The target is a DsbA family protein from Fructilactobacillus.

Target sequence: MFEVYLFVNPACLKCLNSEREVTKVTEKLNCKVCLRFIPFISLGSINEANLLHIDSYQMTIDYKAALYQGGKKGRQFLQLIQELTLVKKRNYNDELAYHAALAVNLDLDMFKEDRLSSMVKENVSSDQKLVQEMGITNHDSLVMFDCNSSEHGVLVEKINNSQLKELFSDVINRNSFYNLKKLPNLRVL

The binder is a nanobody, numbered sequentially along its chain rather than by an antibody scheme.

Starting sequence: QVQLVETGGGLVQAGGSLRLSCAASGRYFSRFNIAWFRQAPGTEREFVALINYGDEIKYADSVKGRFVISRDNDKNMAYLQMNSLKSEDTAIYYCGASVTDLFPVLTRPKRYNYWGQGTQVTVSS

The site spans target strands carrying Tyr5, Arg36 and Phe145, and helices carrying Lys64, Tyr68 and much of the stretch from Met110 to Met134. All structures and binding effects here are computed; none come from measurements.

Problem: Lys58, in the binder's CDR2, grazes target Ser150. After changing Lys58 to Glu, how does binding compare with the starting design?

Solution: It is predicted to be far worse, so the start remains the working design. Glu58 rests against target Met1 but lies near Glu3, which probably repels it.

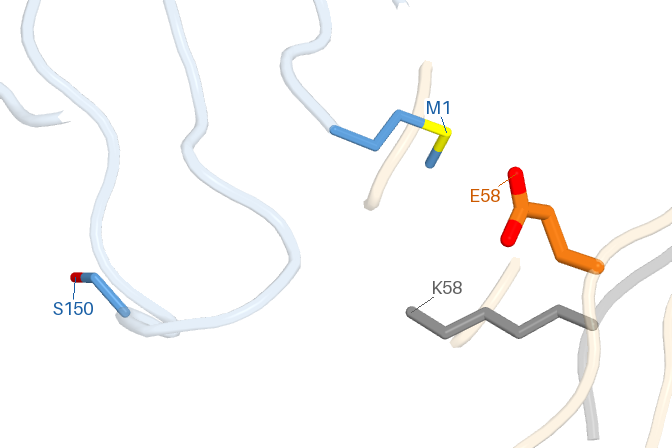
Lys58 to Glu beside target Met1 and Ser150, with the old side chain gray, the new one orange and target residues blue. The close-ups each come from a single predicted structure, whose polar contacts are dashed; the text follows the consensus of the predictions, so the two can differ.

Problem: Arg111, in CDR3, lies against target Leu130 and forms a salt bridge with Glu133. How should Arg111 to His rank against the working design?

Solution: Above it in predicted binding, and His111 is carried forward. Histidine keeps the Leu130 contact, though the salt bridge goes and binder Val105 leaves Leu130. The contacts do not explain the gain.

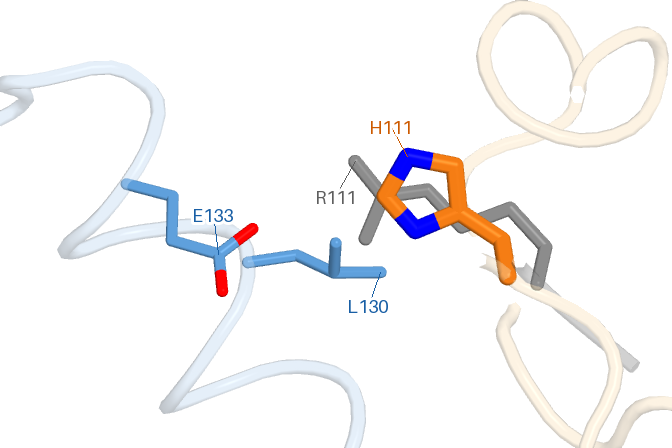
Arg111 to His, with target Leu130 and Glu133.

Problem: Glu56, in CDR2, pairs with target Arg36. Would Glu56 to Ala bind better or worse than the working design?

Solution: Far worse, by prediction. Alanine only brushes target Met1, Glu3 and Cys147, and the pose shifts, separating binder Tyr53 from target Tyr68. The salt bridge probably helps hold the nanobody in position.

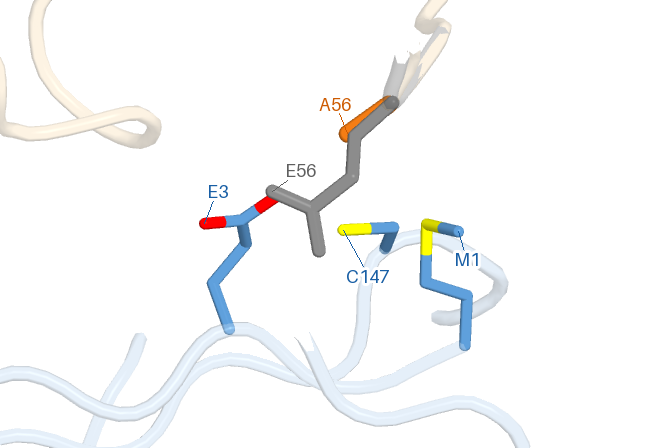
Glu56 to Ala near target Met1, Glu3 and Cys147, with the old binder laid onto the new pose.

Problem: Arg31, in CDR1, touches target Tyr68 and Met119 and forms a salt bridge with Asp114. What is the binding consequence of Arg31 to Glu?

Solution: Predicted binding is greatly reduced, and the variant cannot be placed reliably. Losing the salt bridge is a likely cause, perhaps compounded by putting an acid near target Asp114.

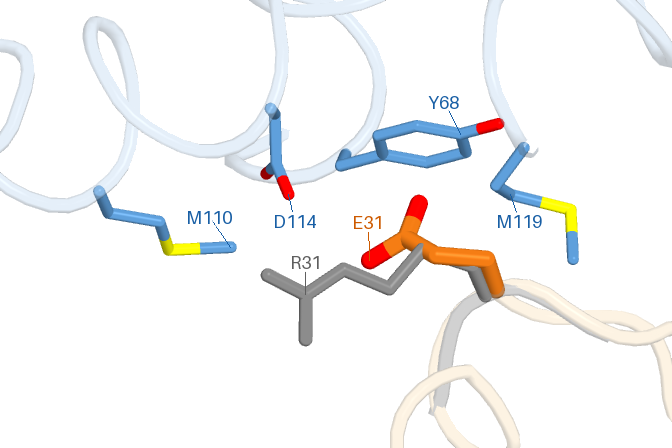
Arg31 to Glu, laid onto the earlier pose, with target Tyr68, Met110, Asp114 and Met119.

Problem: Tyr114, in the binder's CDR3, lightly touches target Glu122. What does Tyr114 to Phe do to engagement?

Solution: Engagement is predicted to be much weaker. Phe114 settles against target Met119, the pose shifts, and binder Arg31 loses its salt bridge. The hydroxyl, which hydrogen-bonds to target Glu122 in the starting model, may help orient the binder.

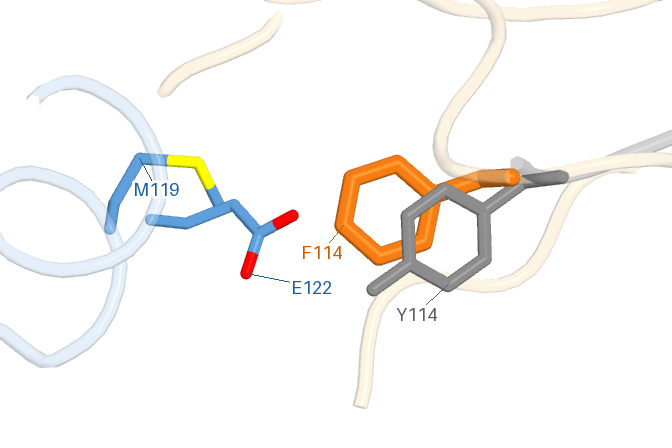
Tyr114 to Phe, with target Met119 and Glu122.

Problem: Tyr28, in CDR1, rests on target Ser117 and Met119. Following Tyr28 to Ile, how does the binder compare with the working design?

Solution: It is expected to bind far worse, and no dependable pose emerges. A short, branched side chain probably cannot replace the ring's broad face on this surface.

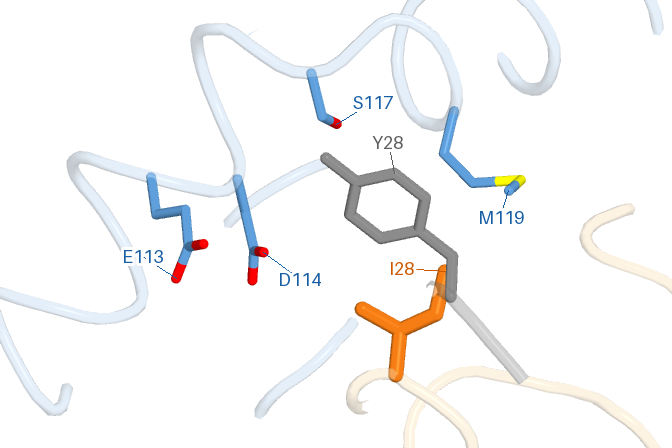
Tyr28 to Ile, with target Glu113, Asp114, Ser117 and Met119.

Problem: Asp101, in CDR3, forms a salt bridge with target Lys64 and a backbone hydrogen bond with Asp127, whose like charge is close. Where should Asp101 to Thr rank?

Solution: Below the working design in predicted binding. Threonine touches target Ile38 and hydrogen-bonds to Lys64, Asn123 and Asp127, but binder Leu102 loses target Phe7. Relieving the repulsion apparently does not repay the lost salt bridge and disturbed neighbours.

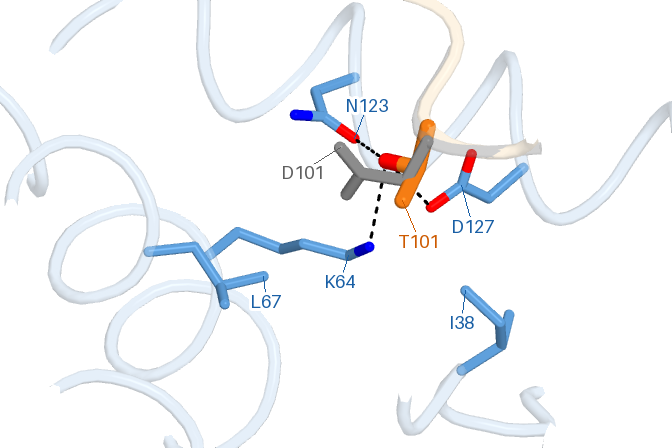
Asp101 to Thr, with target Ile38, Lys64, Asn123 and Asp127.

Problem: Val99, in CDR3, nestles against target Met119, Glu122 and Asn123, with a backbone hydrogen bond to Asn123. Would Val99 to Leu bind better or worse?

Solution: Far worse, in the prediction. Leucine keeps only its packing against Asn123, and binder Arg31 loses its salt bridge. The longer side chain probably fits poorly in a space suited to valine.

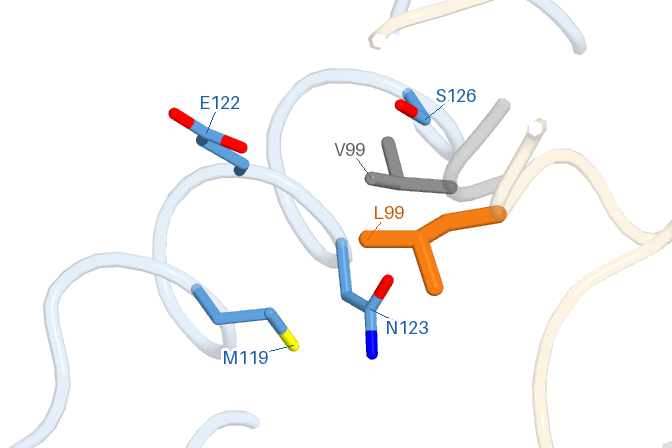
Val99 to Leu, with target Met119, Glu122, Asn123 and Ser126.

Problem: Binder Tyr28 still lies on target Ser117 and Met119. What does Tyr28 to Arg mean for binding?

Solution: A large predicted reduction. Arginine contacts target Tyr68, Met110 and Met119 and pairs with Asp114, but leaves Ser117, while binder Glu56 nears the like-charged target Glu3. Together with the isoleucine trial, this suggests that the aromatic ring matters.

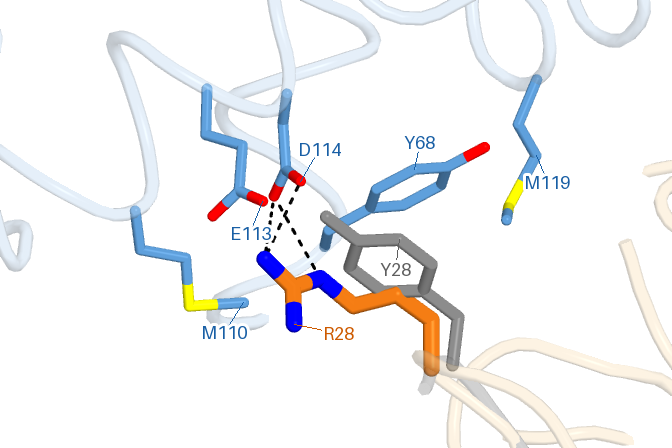
Tyr28 to Arg with target Tyr68, Met110, Asp114 and Met119, the old binder laid onto the new pose.

Problem: Binder Asp101 sits between target Lys64 and Asp127. What effect should Asp101 to Glu have on engagement?

Solution: Much weaker engagement is predicted. Glutamate keeps the Lys64 salt bridge and reaches target Arg36 and Ile38, but binder residues 99 to 101 lose hydrogen bonds to target Asn123 and Asp127. Since threonine also falls short, the position seems to need both aspartate's charge and its short reach.

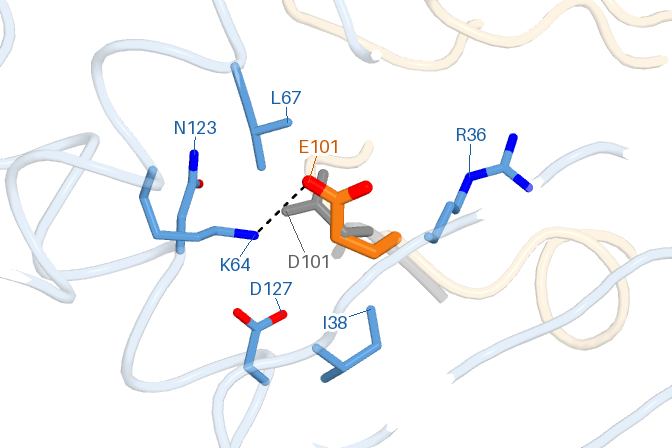
Asp101 to Glu, with target Arg36, Ile38, Lys64 and Asp127.

Problem: Binder Val99 contacts target Met119, Glu122 and Asn123. After Val99 to Thr, how does binding compare?

Solution: It is predicted to be worse. Threonine holds on to Asn123, including the backbone hydrogen bond, but loses Met119 and Glu122. It resembles valine in shape and costs less than leucine, suggesting that size and nonpolar character both count.

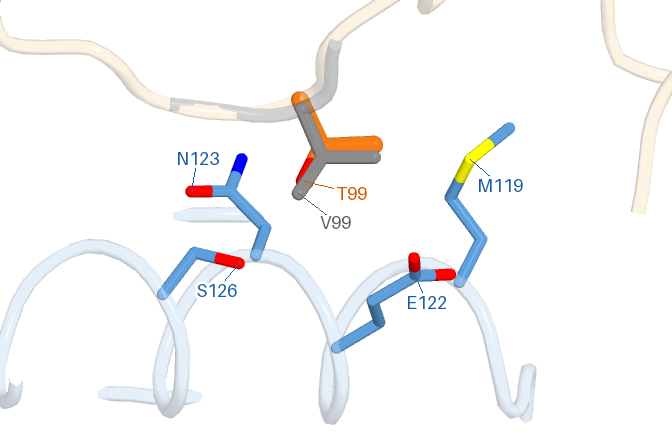
Val99 to Thr, with target Met119, Glu122, Asn123 and Ser126.

Problem: Phe103, in CDR3, makes a backbone hydrogen bond to target Tyr5. How should Phe103 to Arg be ranked?

Solution: Below the working design in computed binding. Arginine keeps that bond and adds a salt bridge to target Glu3, so the contacts leave the loss unexplained.

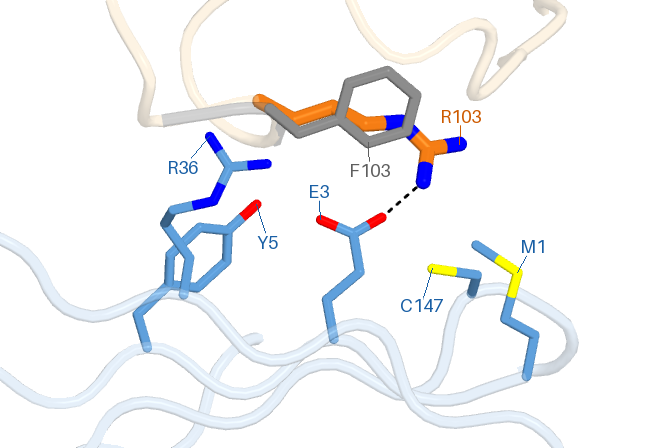
Phe103 to Arg, with target Glu3, Tyr5 and Arg36.

Problem: Tyr53, in CDR2, leans on target Tyr68. Would Tyr53 to Phe bind better or worse?

Solution: Far worse, according to the prediction. Phe53 loses Tyr68 and only skims target Leu67. The hydroxyl may supply the reach needed for that contact, although no hydrogen bond is evident.

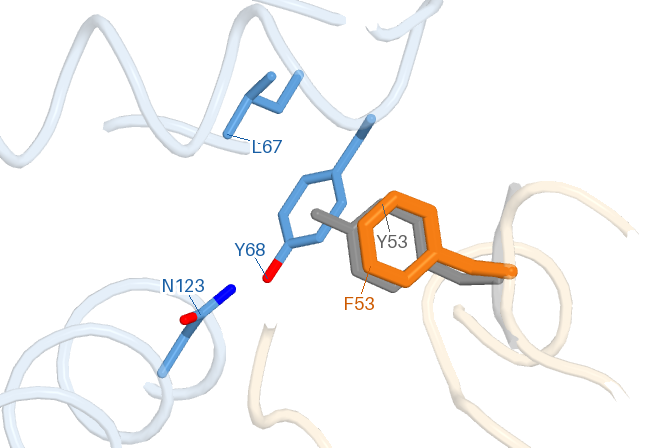
Tyr53 to Phe, with target Leu67, Tyr68 and Asn123.

Problem: Binder Arg31 meets target Tyr68, Asp114 and Met119. What is the binding consequence of Arg31 to Ile?

Solution: Predicted binding drops sharply, with no trustworthy pose. A neutral residue fares badly just as glutamate does, so repulsion alone seems insufficient as an explanation; arginine's length and positive charge are probably needed.

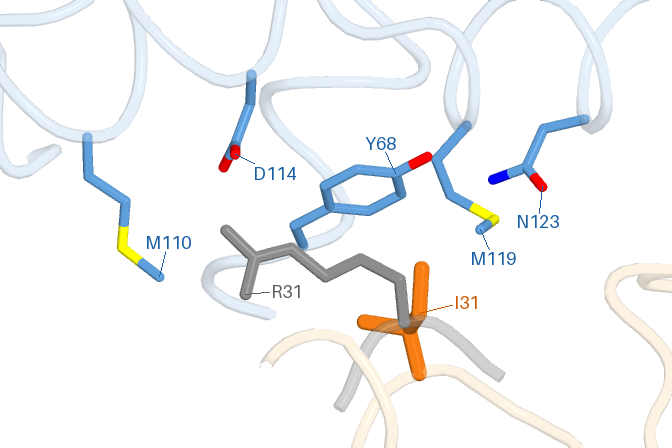
Arg31 to Ile, with target Tyr68, Met110, Asp114 and Met119.

Problem: Thr100, in CDR3, hydrogen-bonds to target Asp127 and touches Leu130. How should Thr100 to Asn affect engagement?

Solution: The prediction is weaker engagement. Asparagine bonds to target Ser126 instead, while binder Asp101 loses its backbone bond to target Asp127 and binder Leu102 leaves target Phe7. Threonine's hydroxyl and methyl probably suit this mixed polar and greasy patch better.

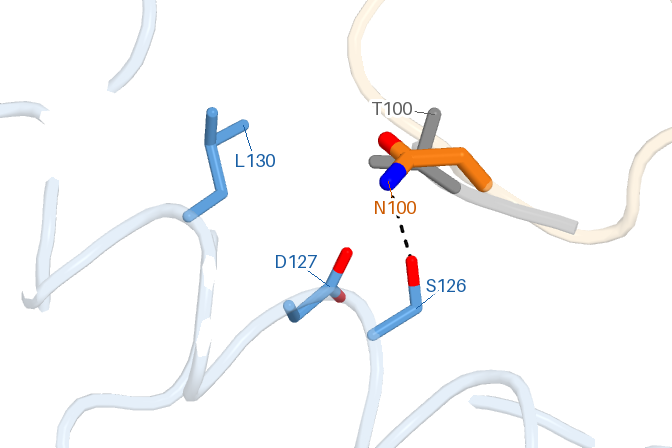
Thr100 to Asn, with target Ser126, Asp127 and Leu130.

Problem: Pro104, in CDR3, sits against target Tyr5 and Phe145. Following Pro104 to Phe, how does the binder compare with the working design?

Solution: It is predicted to bind better, and Phe104 is kept. It retains both contacts, reaches target Met134 and adds a backbone hydrogen bond to Tyr5. The larger ring probably covers more hydrophobic surface, and unlike proline, phenylalanine has a backbone NH to donate.

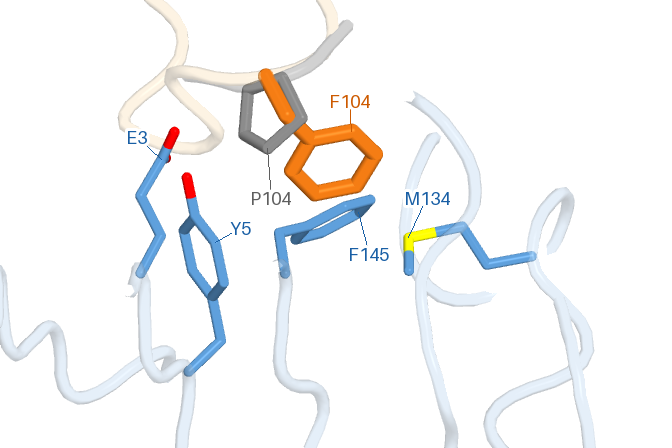
Pro104 to Phe, with target Glu3, Tyr5, Met134 and Phe145.

The best design overall carries two substitutions, Arg111 to His and Pro104 to Phe. It is predicted to bind far better than the start, and its interface is modelled with confidence.

Final sequence: QVQLVETGGGLVQAGGSLRLSCAASGRYFSRFNIAWFRQAPGTEREFVALINYGDEIKYADSVKGRFVISRDNDKNMAYLQMNSLKSEDTAIYYCGASVTDLFFVLTRPKHYNYWGQGTQVTVSS

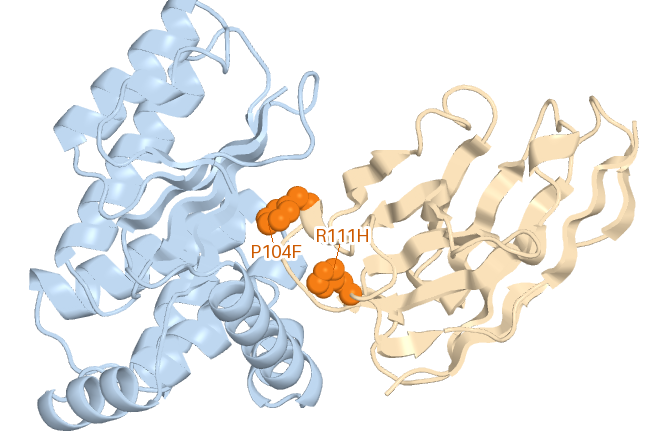
The final complex, with the target pale blue, the binder pale orange and side chains that differ from the start as orange spheres.

The predictions favor a closely fitted CDR3: a small nonpolar valine at 99, threonine at 100 and a short acid at 101 facing target Lys64. Binder Leu102, Phe103 and Phe104 then lie along the target's strands, where the Tyr5, Met134 and Phe145 patch rewards an aromatic ring at 104. At 111, histidine against target Leu130 is preferred to arginine.

Around that loop, the predictions favor keeping binder Arg31 paired with target Asp114, binder Glu56 with target Arg36, and tyrosines at binder positions 28, 53 and 114. They argue against removing the hydroxyl at 53 or 114, lengthening the side chain at 99 or 101, and placing an acid at 58 near target Glu3. An added salt bridge is no guarantee either: arginine at 28 or 103 makes one, yet lowers predicted binding.